The target was an ABM domain-containing protein from Pseudomonadota, possibly one domain of a longer chain.

Target sequence: MAAIIIAHFKAQEGKLAEMAEVFKASLGATRGFDGCIGLDVYVEESANMYTLIEEWESVAHYDAYLQWRIDTGIKEATASIIEGGWDNGVTIQRLGAKLDI

The binder was a nanobody (VHH), starting from: EVQLVESGGGLVQPGGSLRLSCAASGFTFSEYAMSWVRQAPGKGLEWIGRITIRGTTKYNPSLESLVTISRDNSKNTLYLQMNSLRAEDTATYYCARDNRKGIRASPLDALDVWGQGTTVTVSS

Modelled complex:
């Protein structure tokens, strides 16, 4: 079952433009990873935050992708641009079933 | 300049096989999924399949038994192996960079850079 992922990336003050460059350099690999159906990037300037809206073939595909990023150093590479570092400034929601209501 | 150049097309007999190549330049090839698409004379575009950055393939179900997509990241090259070719496989074959902007994009809408195509003619 397809999974919808919402990821929030809170930027450090003054780092929105630098974070956009990281997305430009890295999201090709995200979009080309096993199970990625697609994603869009949104900015909420008042919150100094990017939000990615993603569709994956399953939560398991997304979790494998995320582990690959962690194993290849994303937390360390983004420590100077994410507010409070990855563990504090990145929020990931894994949406459940789409309800017919 | 992002560029894709197909080669390997030509005339082939029914039942024959052909391998098409797509040379990529101007971008980090290993960091993008890639697709093959074809267009028969007078027909619309038909998505053939794609290959992920990790090498996993997905095919148009109607073509799955006839084609194999592979990639060689060290050569920045995408391949399409076609077997048991039929007259209806006569088409221009395009490679394309698969960049999935948006959720629920169709396979064709996901393609942001296209090659010029290479023509395959299957005639008896």
């Amino acid at each position: 079952m397809a999974a919808i992922i919402i990821a929030h990336f809170k930027a450090q003050e003054g780092k929105l433009a630098e974070m956009a460059e990281v997305f430009k350099a890295s999201l090709g690999a995200t979009r080309g990873f096993d199970g990625c159906i697609g994603l869009d990037v949104y900015v909420e300037e008042s919150a100094n935050m990017y939000t990615l809206i993603e569709e994956w073939e399953s939560v398991a595909h997304y979790d494998a992708y995320l582990q690959w990023r962690i194993d290849t150093g994303i937390k360390e590479a983004t420590a100077s641009i994410i507010e409070g570092g990855w563990d504090n400034g990145v929020t990931i929601q894994r949406l459940g079933a789409k309800l017919d209501i | 300049e992002v560029q894709l150049v197909e080669s390997g097309g030509g005339l082939v007999q029914p039942g024959g096989s052909l391998r098409l190549s797509c040379a990529a330049s101007g971008f980090t090839f290993s960091e993008y999924a890639m697709s093959w698409v074809r267009q028969a004379p007078g027909k619309g575009l038909e998505w053939i399949g794609r290959i992920t950055i990790r090498g996993t393939t997905k095919y148009n179900p109607s073509l799955e038994s006839l084609v194999t997509i592979s990639r060689d990241n060290s050569k920045n090259t995408l391949y399409l192996q076609m077997n048991s070719l039929r007259a209806e496989d006569t088409a221009t074959y395009y490679c394309a960079r698969d960049n999935r902007k948006g959720i629920r994009a169709s396979p064709l809408d996901a393609l942001d850079v296209w090659g010029q195509g290479t023509t395959v003619t299957v005639s008896s």

The site ran from a helix bearing Gly28, Ala29, Arg31 and Gly32, through a loop with Phe33, Asp34 and Cys36, to strands carrying Ile4, Ile37 to Asp40, and Ile53 to Glu55. The nanobody's CDR1 and CDR2 met the helix and loop, while CDR3 reached the strands. Numbering is sequential along each chain and follows no antibody scheme. All structures and binding effects described here were computed, not measured. Each variant was built on the best design so far, called the template, and compared with it.

## Variant 1: K101W

In CDR3, Lys101, which only grazed the target's Arg31, Leu39 and Asp40, became tryptophan. The variant was a poorer predicted binder and was dropped. It could not be placed reliably on the target, so a lack of room for the large ring was only a guess.

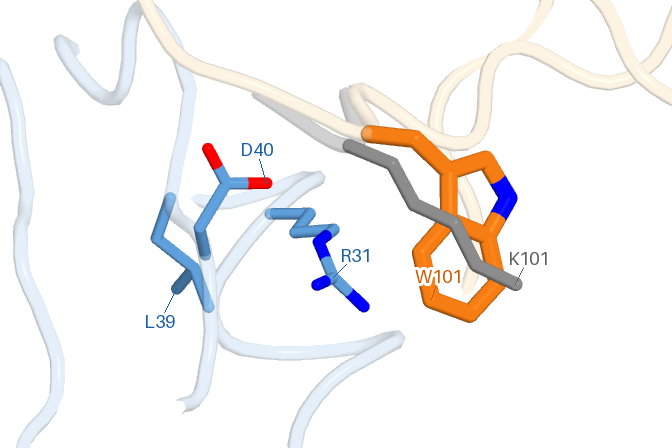
K101W, with the old side chain in gray, the new one in orange, and target Arg31, Leu39 and Asp40 in blue. Each close-up shows one of several predicted models, with close polar atoms joined by dashes; a bond that most other predictions lack is treated as absent in the text.

## Variant 2: K101Q

The same lightly engaged lysine was changed to neutral glutamine. This was predicted to be tolerated, without benefit, and the template stayed. Glutamine brushed the same three residues, while contacts elsewhere were both gained and lost. The positive charge seemed to contribute little.

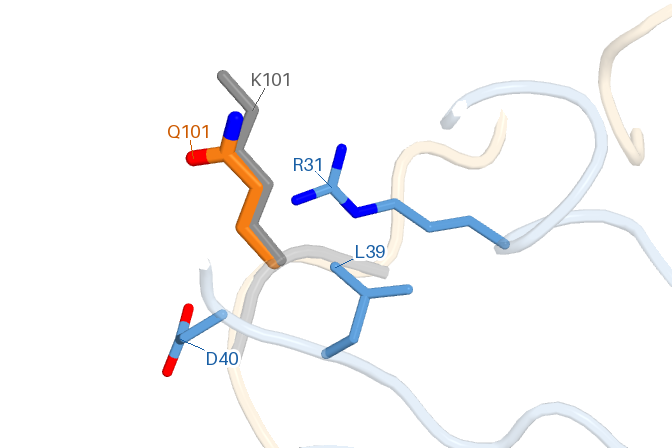
K101Q beside target Arg31, Leu39 and Asp40.

## Variant 3: I53P/R54K

In CDR2, the binder's Ile53 had rested on target Ala29, Gly32 and Phe33, with a backbone hydrogen bond to Gly32, and its Arg54 had lain against target Phe33 and Asp34. Changing them to proline and lysine gave a predicted loss. No dependable pose emerged. Proline lacks a backbone NH and might have distorted this contact, but its effect was not separated from the lysine's.

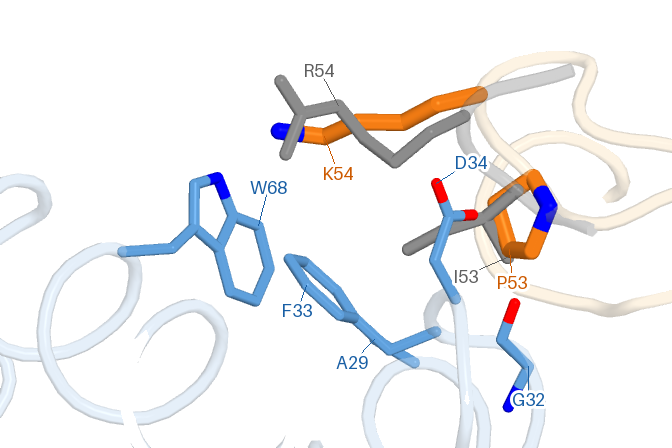
I53P/R54K laid onto the template's pose, near target Ala29, Gly32, Phe33, Asp34 and Trp68.

## Variant 4: K101E/G102R

This variant reversed the charge of the loosely held Lys101 and put arginine in place of Gly102, whose backbone had hydrogen-bonded to target Leu39 and Asp40. By the model, it was less likely to bind. Its position on the target was uncertain, leaving no contacts to explain the result.

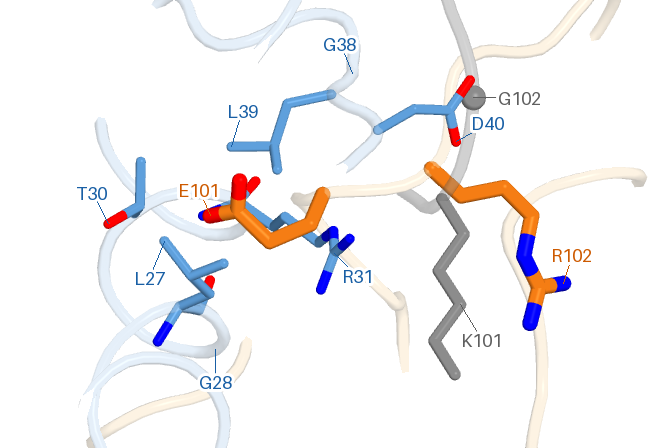
K101E/G102R laid onto the template's pose, with target residues including Arg31, Gly38, Leu39 and Asp40.

## Variant 5: R54M/I103M

Methionine replaced both Arg54, which had leaned on target Phe33 and Asp34, and Ile103, which had covered target Ile53, Glu54 and Glu55. The pair came out ahead in the prediction and became the template.

Met54 kept the arginine's partners, and Met103 added target Leu39 to the isoleucine's. The binder's Arg50 gained a hydrogen bond to the backbone of target Arg31, though its Arg100 lost packing on target Ile37 and a backbone bond to Leu39. Flexible, nonpolar side chains may have fitted these surfaces better, but neither change could be credited alone.

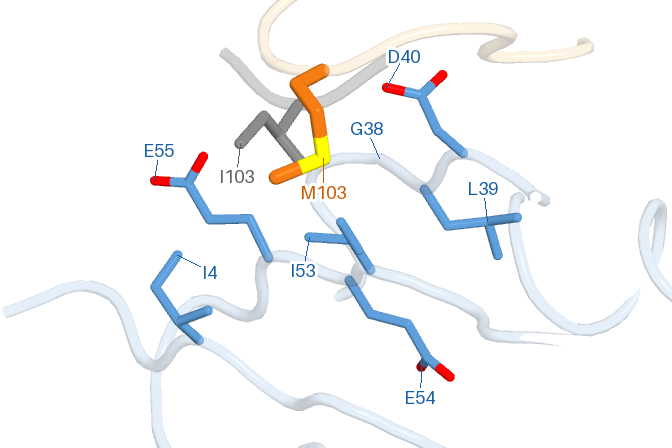
I103M among target strand residues including Leu39, Ile53, Glu54 and Glu55.

## Variant 6: T56S/K101P

Thr56 in CDR2, hydrogen-bonded to target Asp34, became serine, and Lys101, in faint contact with target Arg31 and Leu39, became proline. The combination was predicted to be damaging, and neither change was kept. Ser56 hardly reached Asp34, Pro101 made only light contacts, and Met103 slipped off target Leu39. The missing hydrogen bond was a plausible cause, although the proline's share was unknown.

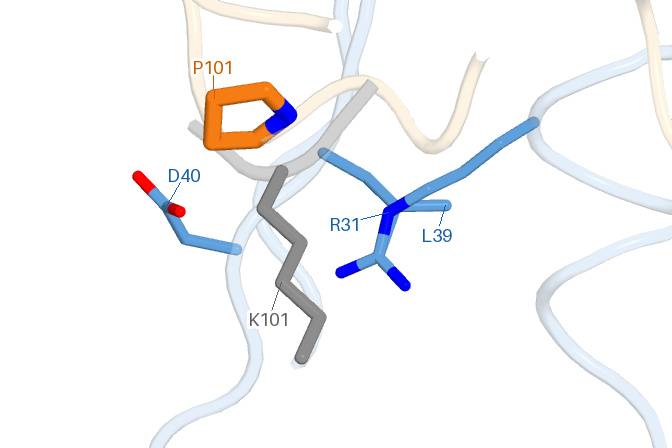
K101P near target Arg31, Leu39 and Asp40.

## Variant 7: K101P/G102F

Proline again replaced the peripheral Lys101, now with phenylalanine at Gly102, which had held target Leu39 and Asp40 through its backbone alone. The result was a better predicted binder, and both changes entered the template.

Phe102 kept those backbone bonds and spread over target Ile4, Leu39, Asp40, Ile53, Glu54 and Glu55, a patch from which Met103 withdrew. The binder's Asn99 gained a hydrogen bond to target Arg31, and its Arg100 gained one to the backbone of target Cys36 and settled against Ile37. The ring probably buried nonpolar strand surface, while Pro101, with little direct contact, may have steadied the loop.

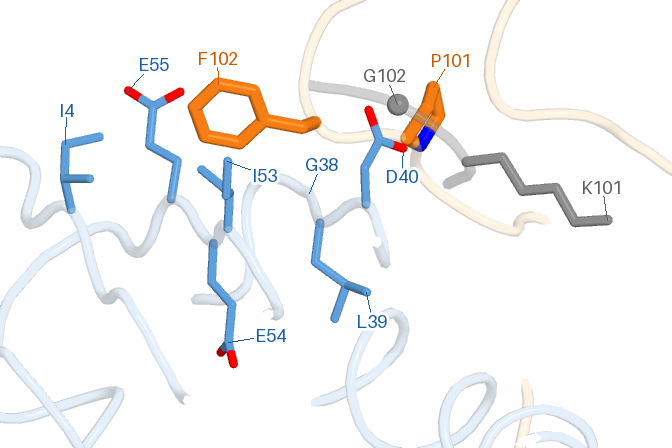
K101P/G102F with target residues including Ile4, Leu39, Asp40 and Ile53.

## Variant 8: M103H

Met103, by now only skimming target Asp40, was changed to histidine. This brought a predicted gain and was carried into the template. Histidine made the same marginal contact and nothing shifted elsewhere, so the contacts did not explain the improvement.

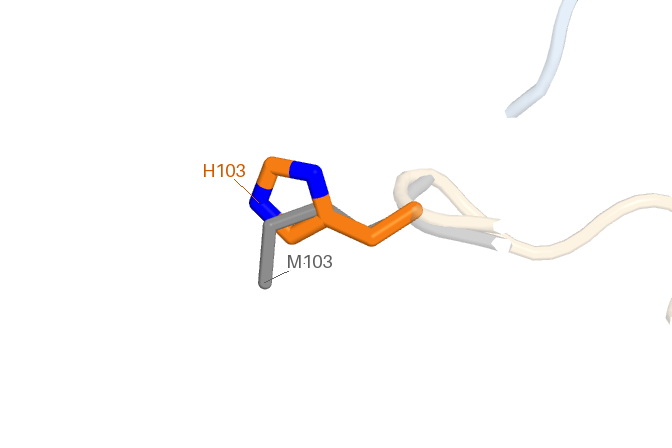
M103H, with no target residue close enough to be drawn.

## Variant 9: P101K/F102R

Lysine replaced Pro101, which had lightly touched target Arg31 and Ile37 to Asp40, and arginine replaced Phe102, which had covered the strand patch. The variant came out far behind in the prediction. Lys101 pressed against target Arg31, bringing like charges together. Arg102 lost the packing on target Ile4, Glu54 and Glu55 and the backbone bond to Leu39. Repulsion and poorer burial could both have contributed.

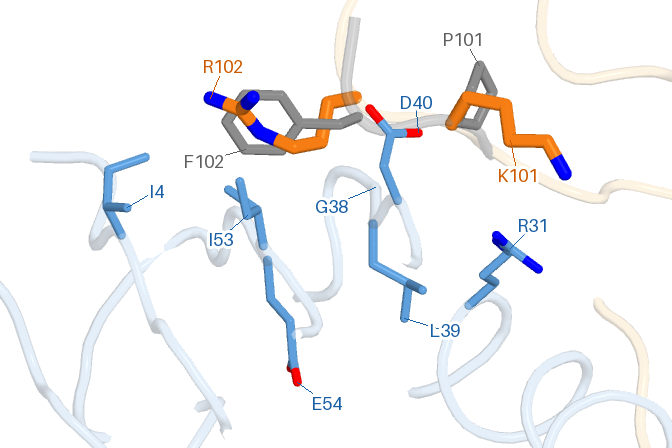
P101K/F102R with target residues including Ile4, Arg31, Leu39, Asp40 and Ile53.

## Variant 10: Y32S

Tyr32 in CDR1, which had lain against target Gly28, became serine. The model made this variant less likely to bind. Serine scarcely reached Gly28. Glycine leaves a helix surface open for a broad ring to cover, and the short side chain probably could not do that job.

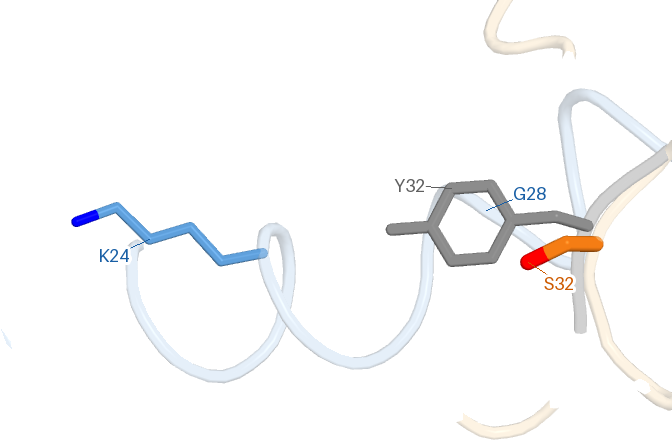
Y32S beside target Lys24 and Gly28.

## Variant 11: P101A/F102Y

Pro101, at the edge of the strand contact, became alanine, and Phe102, on the patch around target Leu39 and Ile53, became tyrosine. A large predicted loss followed. Yet Tyr102 retained every phenylalanine contact, and Ala101 still touched the strand lightly. Elsewhere, the binder's Arg100 lost its bond to target Cys36. These modest differences explained little; a looser loop or a poorly accommodated hydroxyl were both possible.

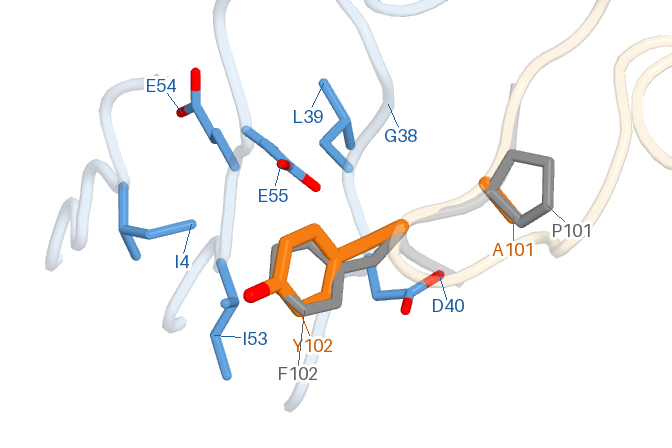
P101A/F102Y with target residues including Ile4, Leu39, Asp40 and Ile53.

## Variant 12: T56V

Valine replaced Thr56, exchanging the hydroxyl that had bonded to target Asp34 for a methyl group. The change was predicted to be severely damaging. Valine still sat against Asp34 but offered its carboxylate no hydrogen bond. As the two side chains are nearly the same shape, that bond was the likely difference, consistent with its loss in the serine variant.

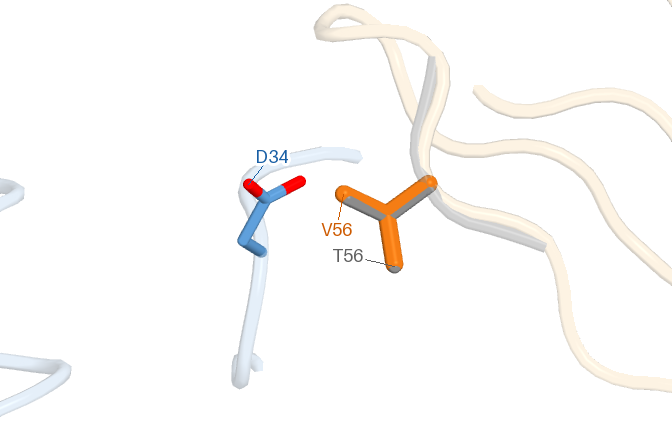
T56V next to target Asp34.

## Variant 13: P101K

Pro101, with its slight contacts to target Arg31 and the nearby strand, alone reverted to lysine. This made a much poorer predicted binder. The lysine's charge lay close to target Arg31, suggesting repulsion. Since removing that charge had made little difference in variant 2, proline's rigidity may also have mattered, at least beside Phe102.

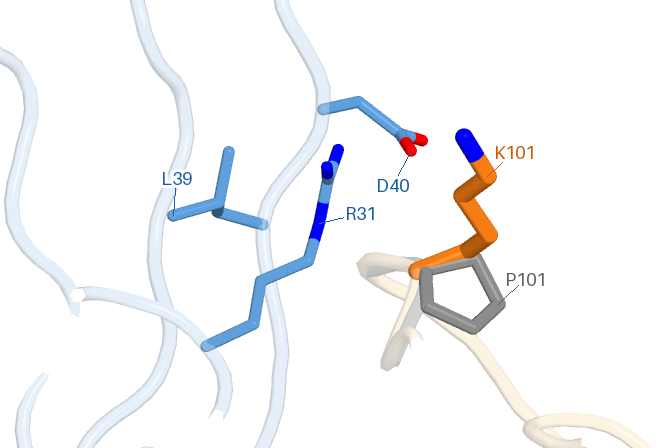
P101K near target Arg31, Leu39 and Asp40.

## Variant 14: M54R/F102G

Met54, on target Phe33 and Asp34, and Phe102, on the strand patch, both returned to their starting residues. By the model, the variant was far less likely to bind. Arg54 kept the methionine's partners, whereas Gly102 retained only the backbone bonds, and the binder's Arg104 lost a hydrogen bond to the backbone of target Ile37. Removing the ring seemed the likelier cause, though it was not tested alone.

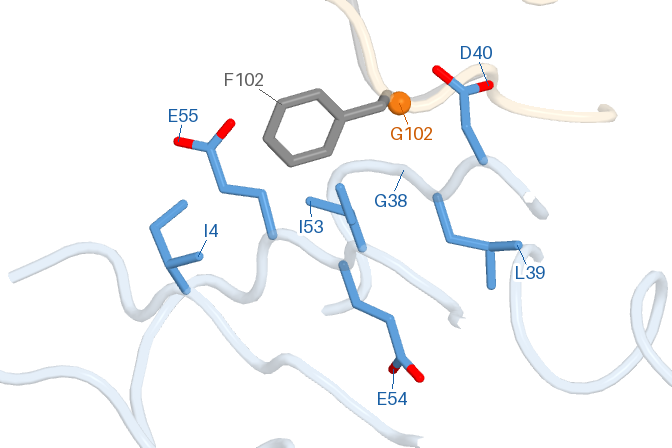
F102G over target residues including Ile4, Leu39, Asp40 and Ile53.

## Variant 15: I53L/F102V

Leucine replaced the binder's Ile53, seated on target Ala29, Gly32 and Phe33, and valine replaced Phe102 on the strands. The pair fell far behind in the prediction, and no trustworthy pose was found. Both changes preserved nonpolar character, hinting that shape or size mattered at one position or both.

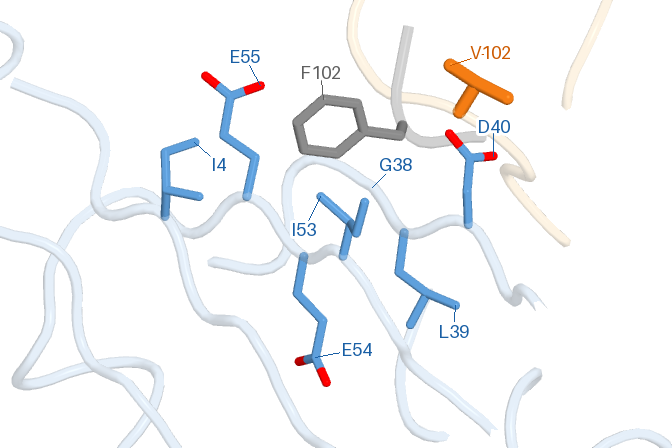
F102V with target residues including Ile4, Leu39, Asp40 and Ile53.

## Variant 16: I53W/M54K

The binder's Ile53 and Met54, which together had covered target Ala29 and Gly32 to Asp34, became tryptophan and lysine. The predicted loss was large, and the template stood. No reliable complex was obtained. Tryptophan may have crowded the helix end, but a penalty from lysine could not be excluded.

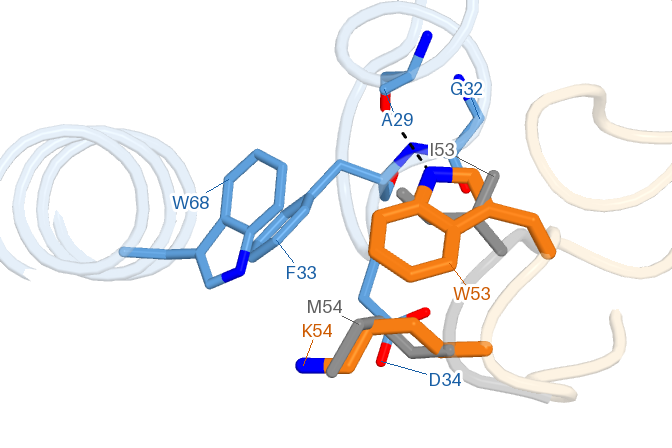
I53W/M54K near target Ala29, Gly32, Phe33, Asp34 and Trp68.

## The final design and what the target favored

The best design was variant 8, carrying R54M/K101P/G102F/I103H relative to the start. It was a far better predicted binder than the starting nanobody, with a confidently modelled interface.

Final sequence: EVQLVESGGGLVQPGGSLRLSCAASGFTFSEYAMSWVRQAPGKGLEWIGRITIMGTTKYNPSLESLVTISRDNSKNTLYLQMNSLRAEDTATYYCARDNRPFHRASPLDALDVWGQGTTVTVSS

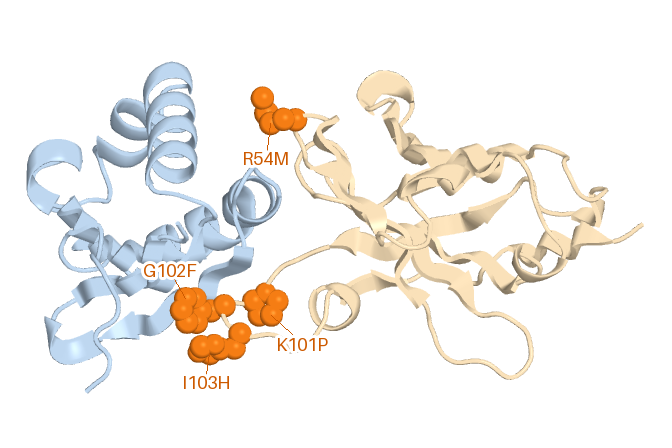
The whole final complex, with the target in pale blue, the binder in pale orange, and side chains that differ from the start as orange spheres.

On the strands, the predictions favored a CDR3 whose backbone bonded to target Leu39 and Asp40, with phenylalanine at binder position 102 covering target Ile4, Leu39 and Ile53, and proline before it at 101. Histidine was preferred to methionine at 103, for no evident reason.

On the helix and loop, they favored a broad side chain such as the binder's Tyr32 over target Gly28, and a hydrogen bond from its Thr56 to target Asp34. The binder's nonpolar Ile53 and Met54 suited the surface around target Phe33, though both were only ever changed in pairs.

The clearest things to avoid were removing the hydroxyl at binder position 56, shrinking Tyr32 to serine, and placing lysine at 101, near target Arg31, once Phe102 was present. Tryptophan at 101 was also disfavored. Every variant that replaced Phe102, even with tyrosine, showed a large predicted loss, although each carried a second change.